# Substitutions in a minibinder against an mRNA interferase

The target is an mRNA interferase from Eubacteriales. Its site combines strands bearing hydrophobic side chains with loops rich in polar and basic residues.

Target sequence: MKDERAFRRGEIYLADLGTRFGSEQGGIRPVLILQNNLGNIYCPTLIVAPLTTQTGKKPNQPTHYKLAGDGKAIRPSTVLLEQITTIDKRRVAKRLSRLGSSEMDRMKEHILMSLGIHIPEEVEAP

Starting binder, 81 residues: QSFEEKLREVRRLIMQLIQSDGEEAPSIIRQIERRVERFSAEEARRVARAIREVLEFGIKFNASELASLANRIEDLADARQ

The predicted pose of the binder on its target:
């Protein structure tokens, strides 16, 4: 029986990102699903951001989102929103955790900043 | 077979080990060990590092098996130098 998992935005899965190149994240690590849930159903791919336990000497703080961890499946980690990428669903294995809606809401501004998106005031009042 | 291809196969087995139950784990561990026996010391150390990077995230699934495996692979690599 092949993959019948119901992926959801905000879930953290263990994935194999393949060979590292330069500063790109690679290897086996957790990834956070950022893709909308229609895409999670119908696409063969997921839009994700990798996690790291290391931020280096000069972390890019506006695009780095710190997670406290859940005390069970993952330790405190950083989501690298400057490294949003697309992976095939077959790279993804075990679900580790799921972020709550309030944490995903707080992350939204960091995601928009990472993608260079500015939402004008006339479209959305704060 | 390039080292990147060999490493990708080992990463697949590591992922299987993480997802396995107690009855499957010994077979998967043997498959990893059999492949690593053909690696150079440097290649074996890269496998051990990959396992330890997973453990740094605090993943609990088969964590003691993963840690023990990483130790044995490092011992194998040391013996080859």
């Amino acid at each position: 029986m092949k993959d019948e998992r119901a992926f959801r935005r905000g879930e953290i899965y263990l994935a194999d990102l393949g060979t590292r190149f330069g500063s790109e994240q690679g290897g086996i690590r957790p990834v956070l699903i950022l893709q909308n849930n229609l895409g999670n159903i119908y696409c063969p791919t997921l839009i994700v951001a990798p996690l790291t336990t290391q931020t280096g000497k000069k972390p890019n703080q506006p695009t780095h989102y710190k997670l406290a961890g859940d005390g069970k499946a993952i330790r405190p980690s950083t989501v690298l929103l400057e490294q949003i990428t697309t992976i095939d669903k077959r790279r993804v294995a075990k679900r580790l955790s799921r972020l709550g809606s309030s944490e995903m809401d707080r992350m939204k501004e960091h995601i928009l900043m990472s993608l260079g998106i500015h939402i004008p005031e006339e479209v959305e009042a704060p | 077979q390039s080292f990147e291809e060999k490493l990708r196969e080992v990463r697949r087995l590591i992922m299987q080990l993480i997802q396995s139950d107690g009855e499957e784990a010994p077979s998967i561990i043997r498959q990893i060990e059999r492949r690593v026996e053909r690696f150079s010391a440097e290649e074996a150390r890269r496998v051990a590092r990959a396992i330890r990077e997973v453990l740094e995230f605090g993943i609990k699934f088969n964590a003691s098996e993963l840690a023990s495996l990483a130790n044995r692979i490092e011992d194998l690599a040391d013996a080859r130098q």

All structures here are predicted, and every outcome is computed from their interfaces rather than measured.

On binder helix 1, Arg11 forms a salt bridge with target Asp16, while Ile14, Met15 and Ile18 together cover target Leu14 and Ile28. Binder helix 3 sets Phe57 against target Arg29, Pro30, Leu51, Thr52 and Thr53, with a backbone hydrogen bond to target Arg75. The following loop reaches target Lys72, Lys94 and Leu96.

Each step modifies the current lead, initially this starting binder, and is compared with it. Residues belong to the binder unless marked as the target's.

## Step 1: p.Arg11Asn/p.Glu56Phe/p.Phe57Met

The modelled interface deteriorates sharply, and the variant cannot be placed reliably. Asn11 lacks the charge that paired with target Asp16, and Met57 lacks the ring that lay against target Pro30. Either could matter, as could the added bulk at 56.

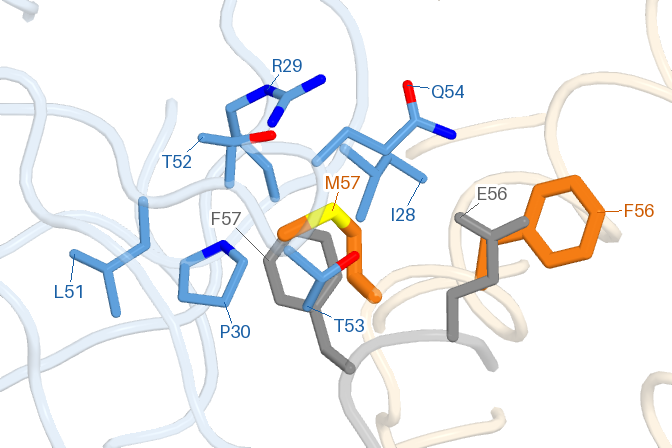
Close-up of p.Phe57Met/p.Glu56Phe near target Pro30 and Thr53, with old side chains gray, new ones orange and target residues blue. The close-ups each come from a single predicted structure, whose polar contacts are dashed; the description keeps to bonds found in a majority of the models.

## Step 2: p.Glu4Thr/p.Phe57His/p.Phe61Tyr

Predicted affinity is much lower. His57 hydrogen-bonds to target Arg29 and the target Ile28 backbone but gives up most of phenylalanine's packing, while Thr4 loses target Thr19. Wider contact from Tyr61 apparently cannot compensate.

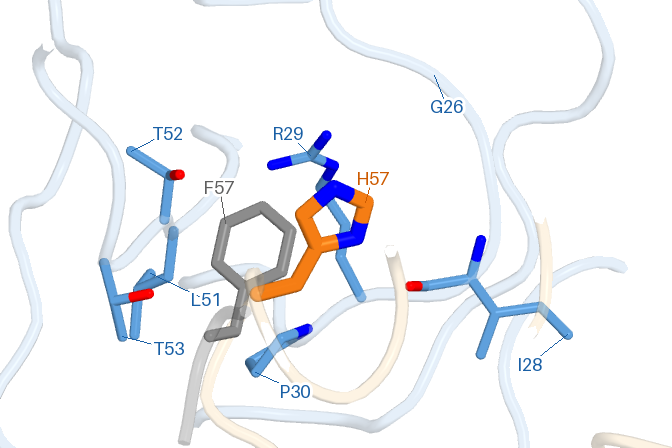
p.Phe57His near target Ile28 and Arg29, with the old binder superimposed on the new placement.

## Step 3: p.Glu56Gln/p.Gly58Pro/p.Phe61Glu

This variant underperforms badly in silico, leaving no dependable complex to inspect. Gly58 sits just past helix 3, skimming target Lys72, Ala73 and Arg75, and proline may prevent the turn needed there.

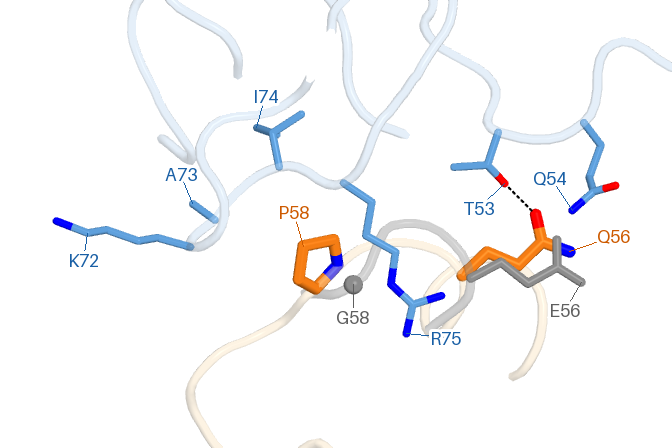
p.Gly58Pro/p.Glu56Gln beside target Thr53, Ala73 and Arg75.

## Step 4: p.Gln19Lys/p.Glu56Trp/p.Ile59Pro

These substitutions are expected to hurt greatly, and the binder's position becomes uncertain. Ile59 had rested on target Leu96. Proline might distort its loop, though bulky Trp56 or a positive charge near target Lys94 could also contribute.

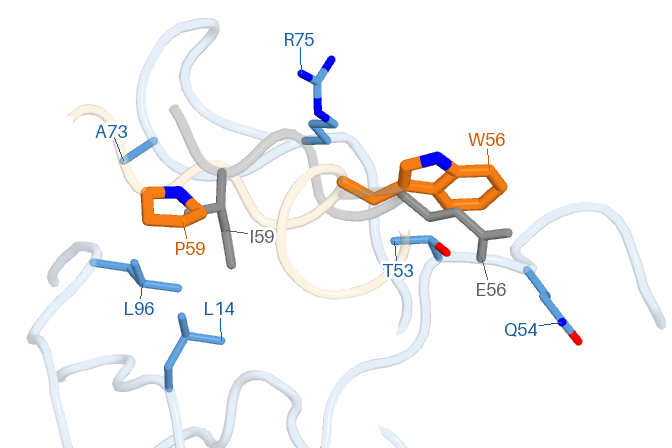
p.Glu56Trp/p.Ile59Pro with target Thr53, Arg75 and Leu96.

## Step 5: p.Met15Gln/p.Ile18Val/p.Glu56Val

Predicted affinity falls steeply, with no trustworthy binding arrangement. Met15 and Ile18 both covered target Leu14, so making one polar and the other shorter plausibly weakens helix 1's hydrophobic face.

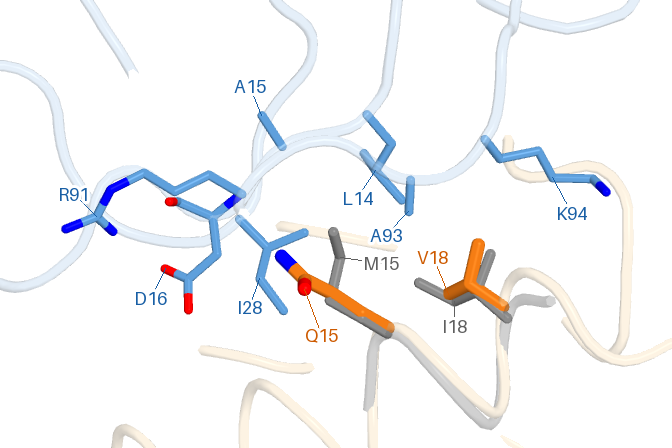
p.Met15Gln/p.Ile18Val near target Leu14 and Ile28, with the variant overlaid on the earlier placement.

## Step 6: p.Glu56Phe/p.Phe57Tyr

The pair makes the modelled interface much worse. Phe56 now leans on target Thr53 and Arg75, but Tyr57 keeps only target Arg29 and Pro30, losing the backbone bond. New packing at 56 seems a poor exchange for a well-seated ring at 57.

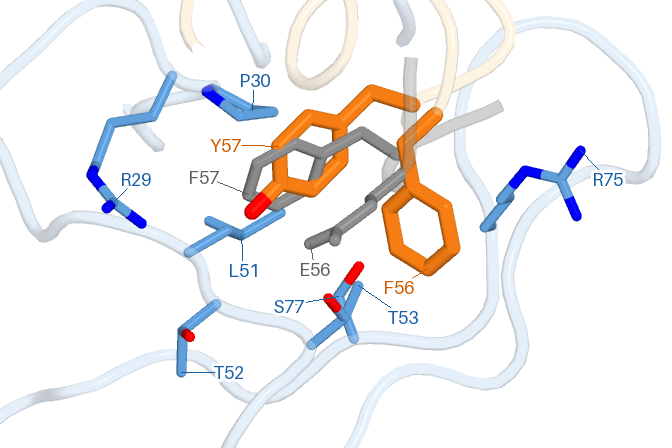
p.Phe57Tyr/p.Glu56Phe among target Pro30, Thr53 and Arg75.

## Step 7: p.Met15Val/p.Val54Leu/p.Leu55Ser

In silico, this combination falls far behind. Val15 retains target Ile28 but loses target Leu14 and Ala15, and Phe61 leaves target Lys94. Leu54 still meets target Ile28, and new hydrogen bonds appear elsewhere. Leu55 hardly met the target, so any cost from serine may lie within the binder's fold.

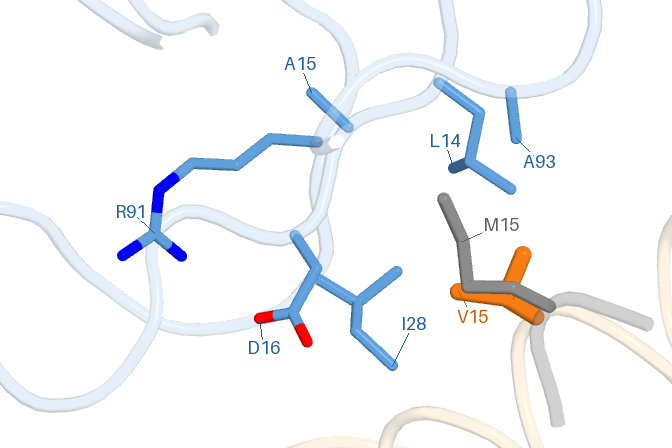
p.Met15Val facing target Leu14, Ala15 and Ile28.

## Step 8: p.Leu7His/p.Met15Leu/p.Gln19Met

Predicted affinity is essentially unchanged, so the starting binder remains the current lead. Leu15 preserves hydrophobic contact with target Leu14 and Ile28, which may explain the tolerance. Met19 meets target Ala93 as glutamine did, and position 7 stays off the interface.

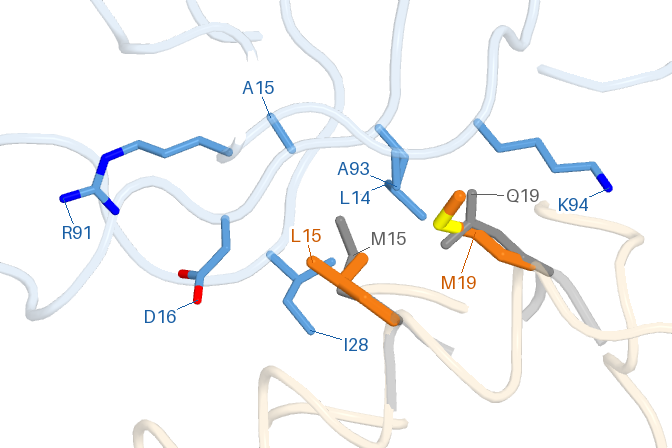
p.Met15Leu/p.Gln19Met alongside target Leu14, Ile28 and Ala93.

## Step 9: p.Met15Ile/p.Asp21Lys

The modelled interface improves, and this becomes the current lead. Ile15 trades target Leu14 and Ala15 for target Asp16 while keeping target Ile28, and Gln19 gains a hydrogen bond to the target Lys94 backbone. Branched isoleucine may seat the helix better, although Lys21, in a loop without lasting target contact, could contribute indirectly.

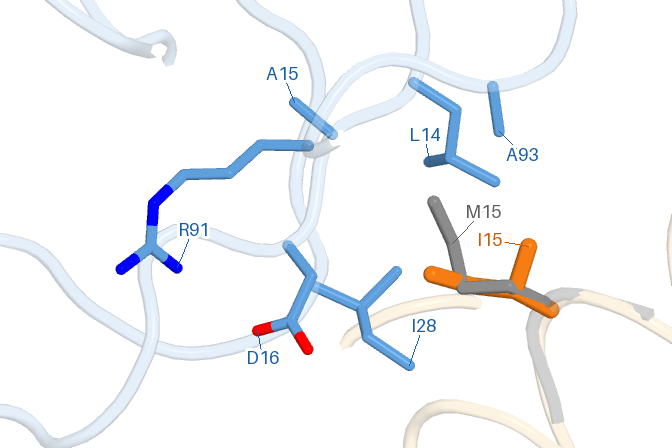
p.Met15Ile near target Leu14, Asp16 and Ile28.

## Step 10: p.Ile18Leu/p.Phe57Tyr/p.Lys60Val

Against the new lead, predicted affinity is far lower. Tyr57 hydrogen-bonds to target Arg29 but loses target Leu51 and the bond to target Arg75, while Ile15 leaves target Asp16. Contacts at 18 and 60 change little, making tyrosine the likelier cause.

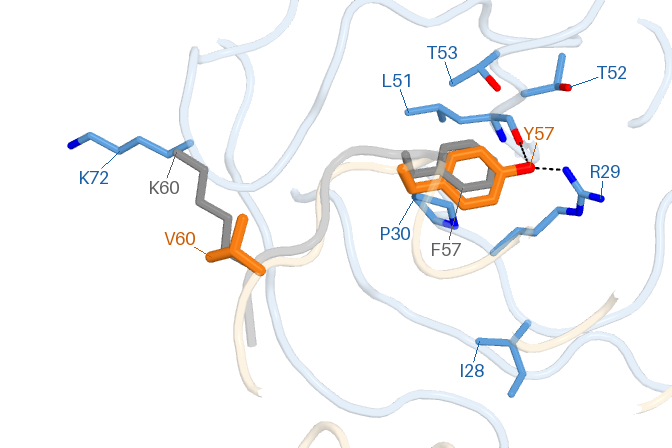
p.Phe57Tyr/p.Lys60Val with target Arg29, Leu51 and Lys72.

## Step 11: p.Gln19Tyr/p.Phe57Tyr

The variant underperforms heavily in silico. Tyr19 preserves glutamine's contacts, and Tyr57 keeps phenylalanine's while adding hydrogen bonds to target Arg29 and the target Leu51 backbone. Ile15 loses target Asp16, but the contacts do not readily explain so large a drop. Burying a hydroxyl may be costly.

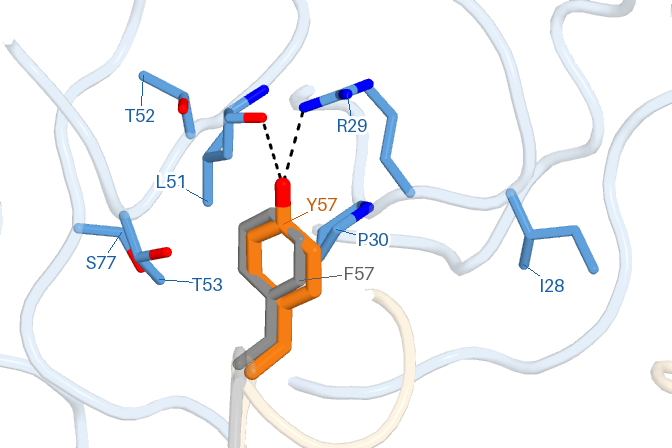
p.Phe57Tyr amid target Arg29, Pro30 and Leu51.

## Step 12: p.Glu4Val/p.Arg11Lys/p.Leu55Met

A large loss of affinity is predicted. Val4 cannot reproduce glutamate's hydrogen bond to target Thr19. Lys11 keeps the salt bridge but loses target Gly18, and Met55 remains peripheral. Preserving the charge pair alone appears insufficient.

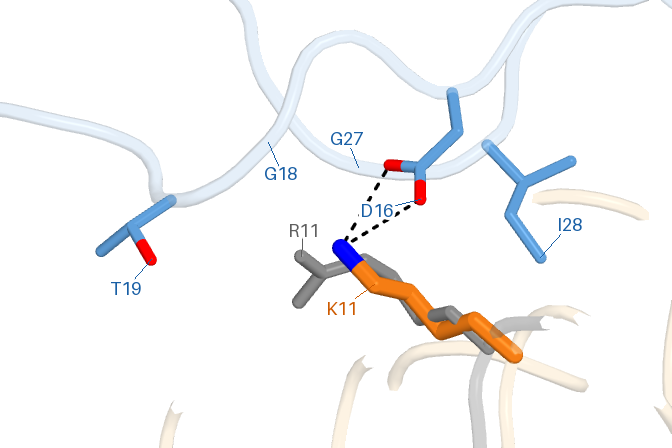
p.Arg11Lys opposite target Asp16, Gly18 and Ile28.

## Step 13: p.Glu53Asp/p.Glu56Arg/p.Phe61Leu

Here the modelled interface deteriorates. The shorter Asp53 loses a salt bridge to target Arg20, and Arg56 loses a hydrogen bond to target Thr53, while Leu61 still contacts target Lys94. Arginine may also be unwelcome beside positively charged target Arg75.

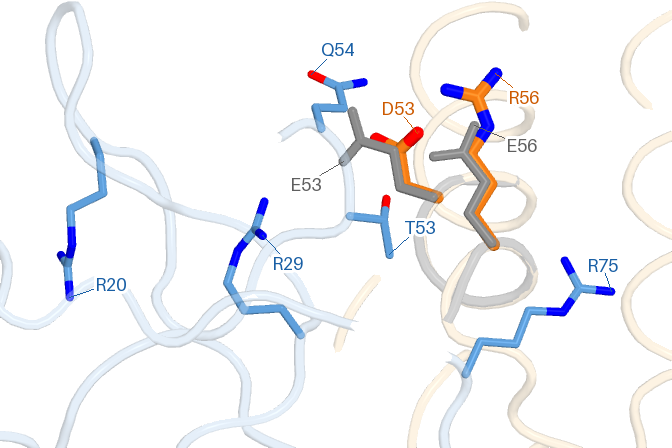
p.Glu56Arg/p.Glu53Asp near target Arg20, Thr53 and Arg75.

## Step 14: p.Glu53Thr/p.Phe61Asp/p.Asp78Arg

Predicted affinity is higher, and all three substitutions join the current lead. Asp61 stays against target Lys94 and adds a salt bridge, a plausible source of the gain, though it is not tested alone. Thr53 gives up target Arg20, suggesting that pairing is dispensable. Arg78, on helix 4, makes no consistent target contact.

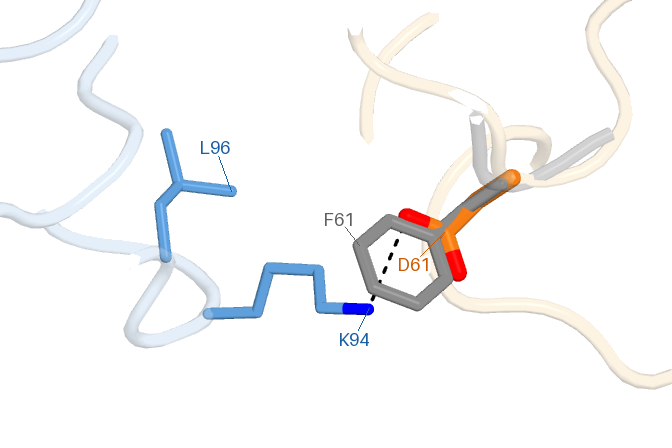
p.Phe61Asp beside target Lys94 and Leu96.

## Step 15: p.Glu4Gln/p.Phe57Tyr/p.Gly58Gln

This set is expected to hurt severely. Tyr57 retains only target Pro30 and Thr53, and Gln4 loses the hydrogen bond to target Thr19. Gln58 reaches target Arg75, but Lys60 releases the target Lys72 backbone, suggesting a displaced loop.

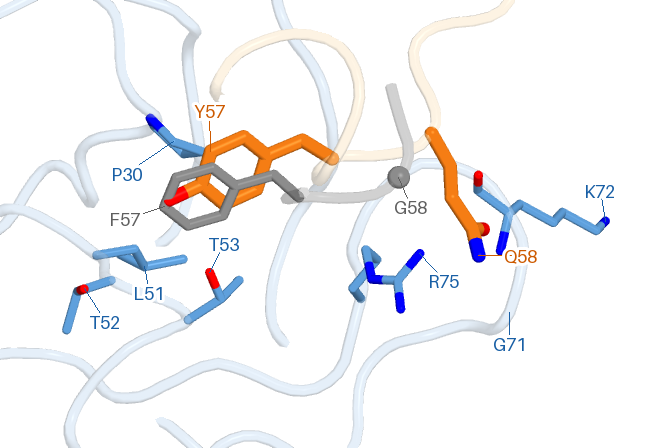
p.Phe57Tyr/p.Gly58Gln with target Pro30, Thr53 and Arg75.

## Step 16: p.Phe57Leu/p.Ile59Pro

Computed affinity drops far below the current lead's. Leu57 loses target Leu51, Ser77 and the backbone bond to target Arg75, so hydrophobicity alone may not replace the ring. Pro59 keeps target Leu96 but could reshape the loop, where Lys60 loses its hydrogen bond.

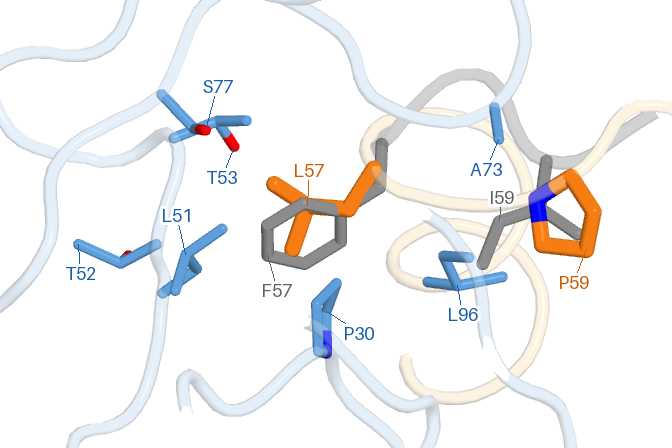
p.Phe57Leu/p.Ile59Pro near target Leu51, Ser77 and Leu96.

## Step 17: p.Glu4Asp/p.Ile18Val/p.Leu55Phe

The design underperforms in silico. Asp4 touches target Thr19 without hydrogen-bonding, perhaps because it is too short. Val18 and Phe55 keep similar contacts, while the loop gains target Leu14 through Ile59 and loses Lys60's bond.

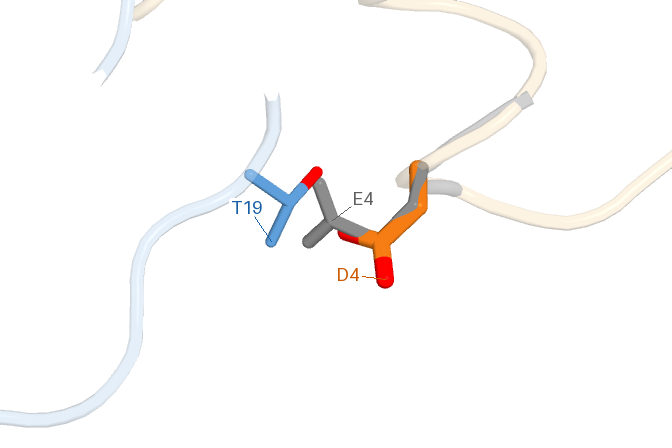
p.Glu4Asp next to target Thr19.

## Step 18: p.Gly58Met/p.Lys60Gln

Predicted affinity is lower. Met58 reaches target Leu14 and Leu96, while Ile59 shifts from target Leu96 toward target Gly71, Lys72 and Ala73. Gln60 loses the bond to target Lys72, and helix 1 sheds some packing. Despite new backbone hydrogen bonds, the rearrangement seems to cost more than it gains.

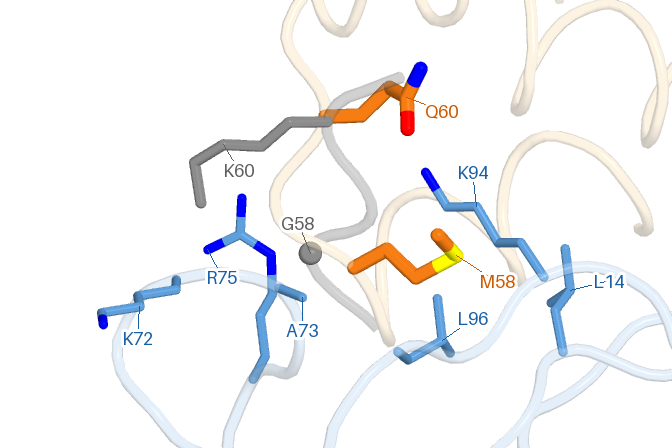
p.Gly58Met/p.Lys60Gln among target Leu14, Lys72 and Leu96.

## The resulting design

The best design comes from step 14 and carries p.Met15Ile/p.Asp21Lys/p.Glu53Thr/p.Phe61Asp/p.Asp78Arg. It outperforms the starting binder in silico, with a confidently predicted interface.

Final sequence: QSFEEKLREVRRLIIQLIQSKGEEAPSIIRQIERRVERFSAEEARRVARAIRTVLEFGIKDNASELASLANRIEDLARARQ

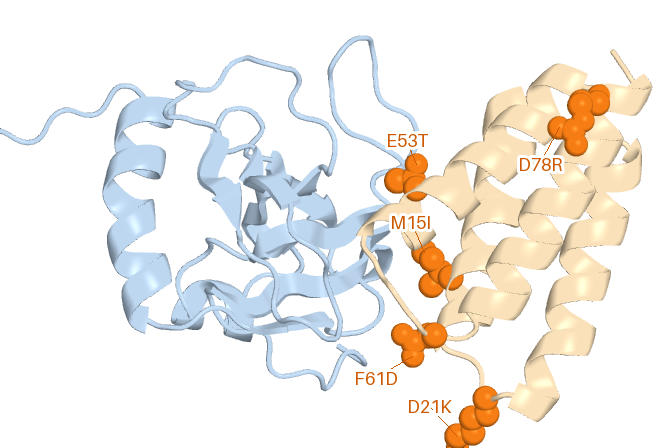
The final complex, with the target pale blue, the binder pale orange and substituted side chains as orange spheres.

## What this target wants

The predictions favor phenylalanine at 57, nestled against target Pro30 and Leu51 with its backbone bonded to target Arg75. Every variant replacing it fares far worse, although each also carries other substitutions.

They also favor aliphatic side chains at 14, 15, 18 and 54 over target Leu14 and Ile28, and Ile59 against target Leu96. Around this patch, the preferred polar partners are Glu4 for target Thr19, Arg11 for target Asp16, Lys60 for the target Lys72 backbone, and Gln19 and Asp61 for target Lys94.

On the evidence of combined substitutions, the predictions argue against proline at 58 or 59, larger residues in place of Gly58, replacing Glu56, and making helix 1's hydrophobic face more polar. Extra hydrogen bonds appear to be no substitute for keeping the central phenyl ring and its neighboring loop in place.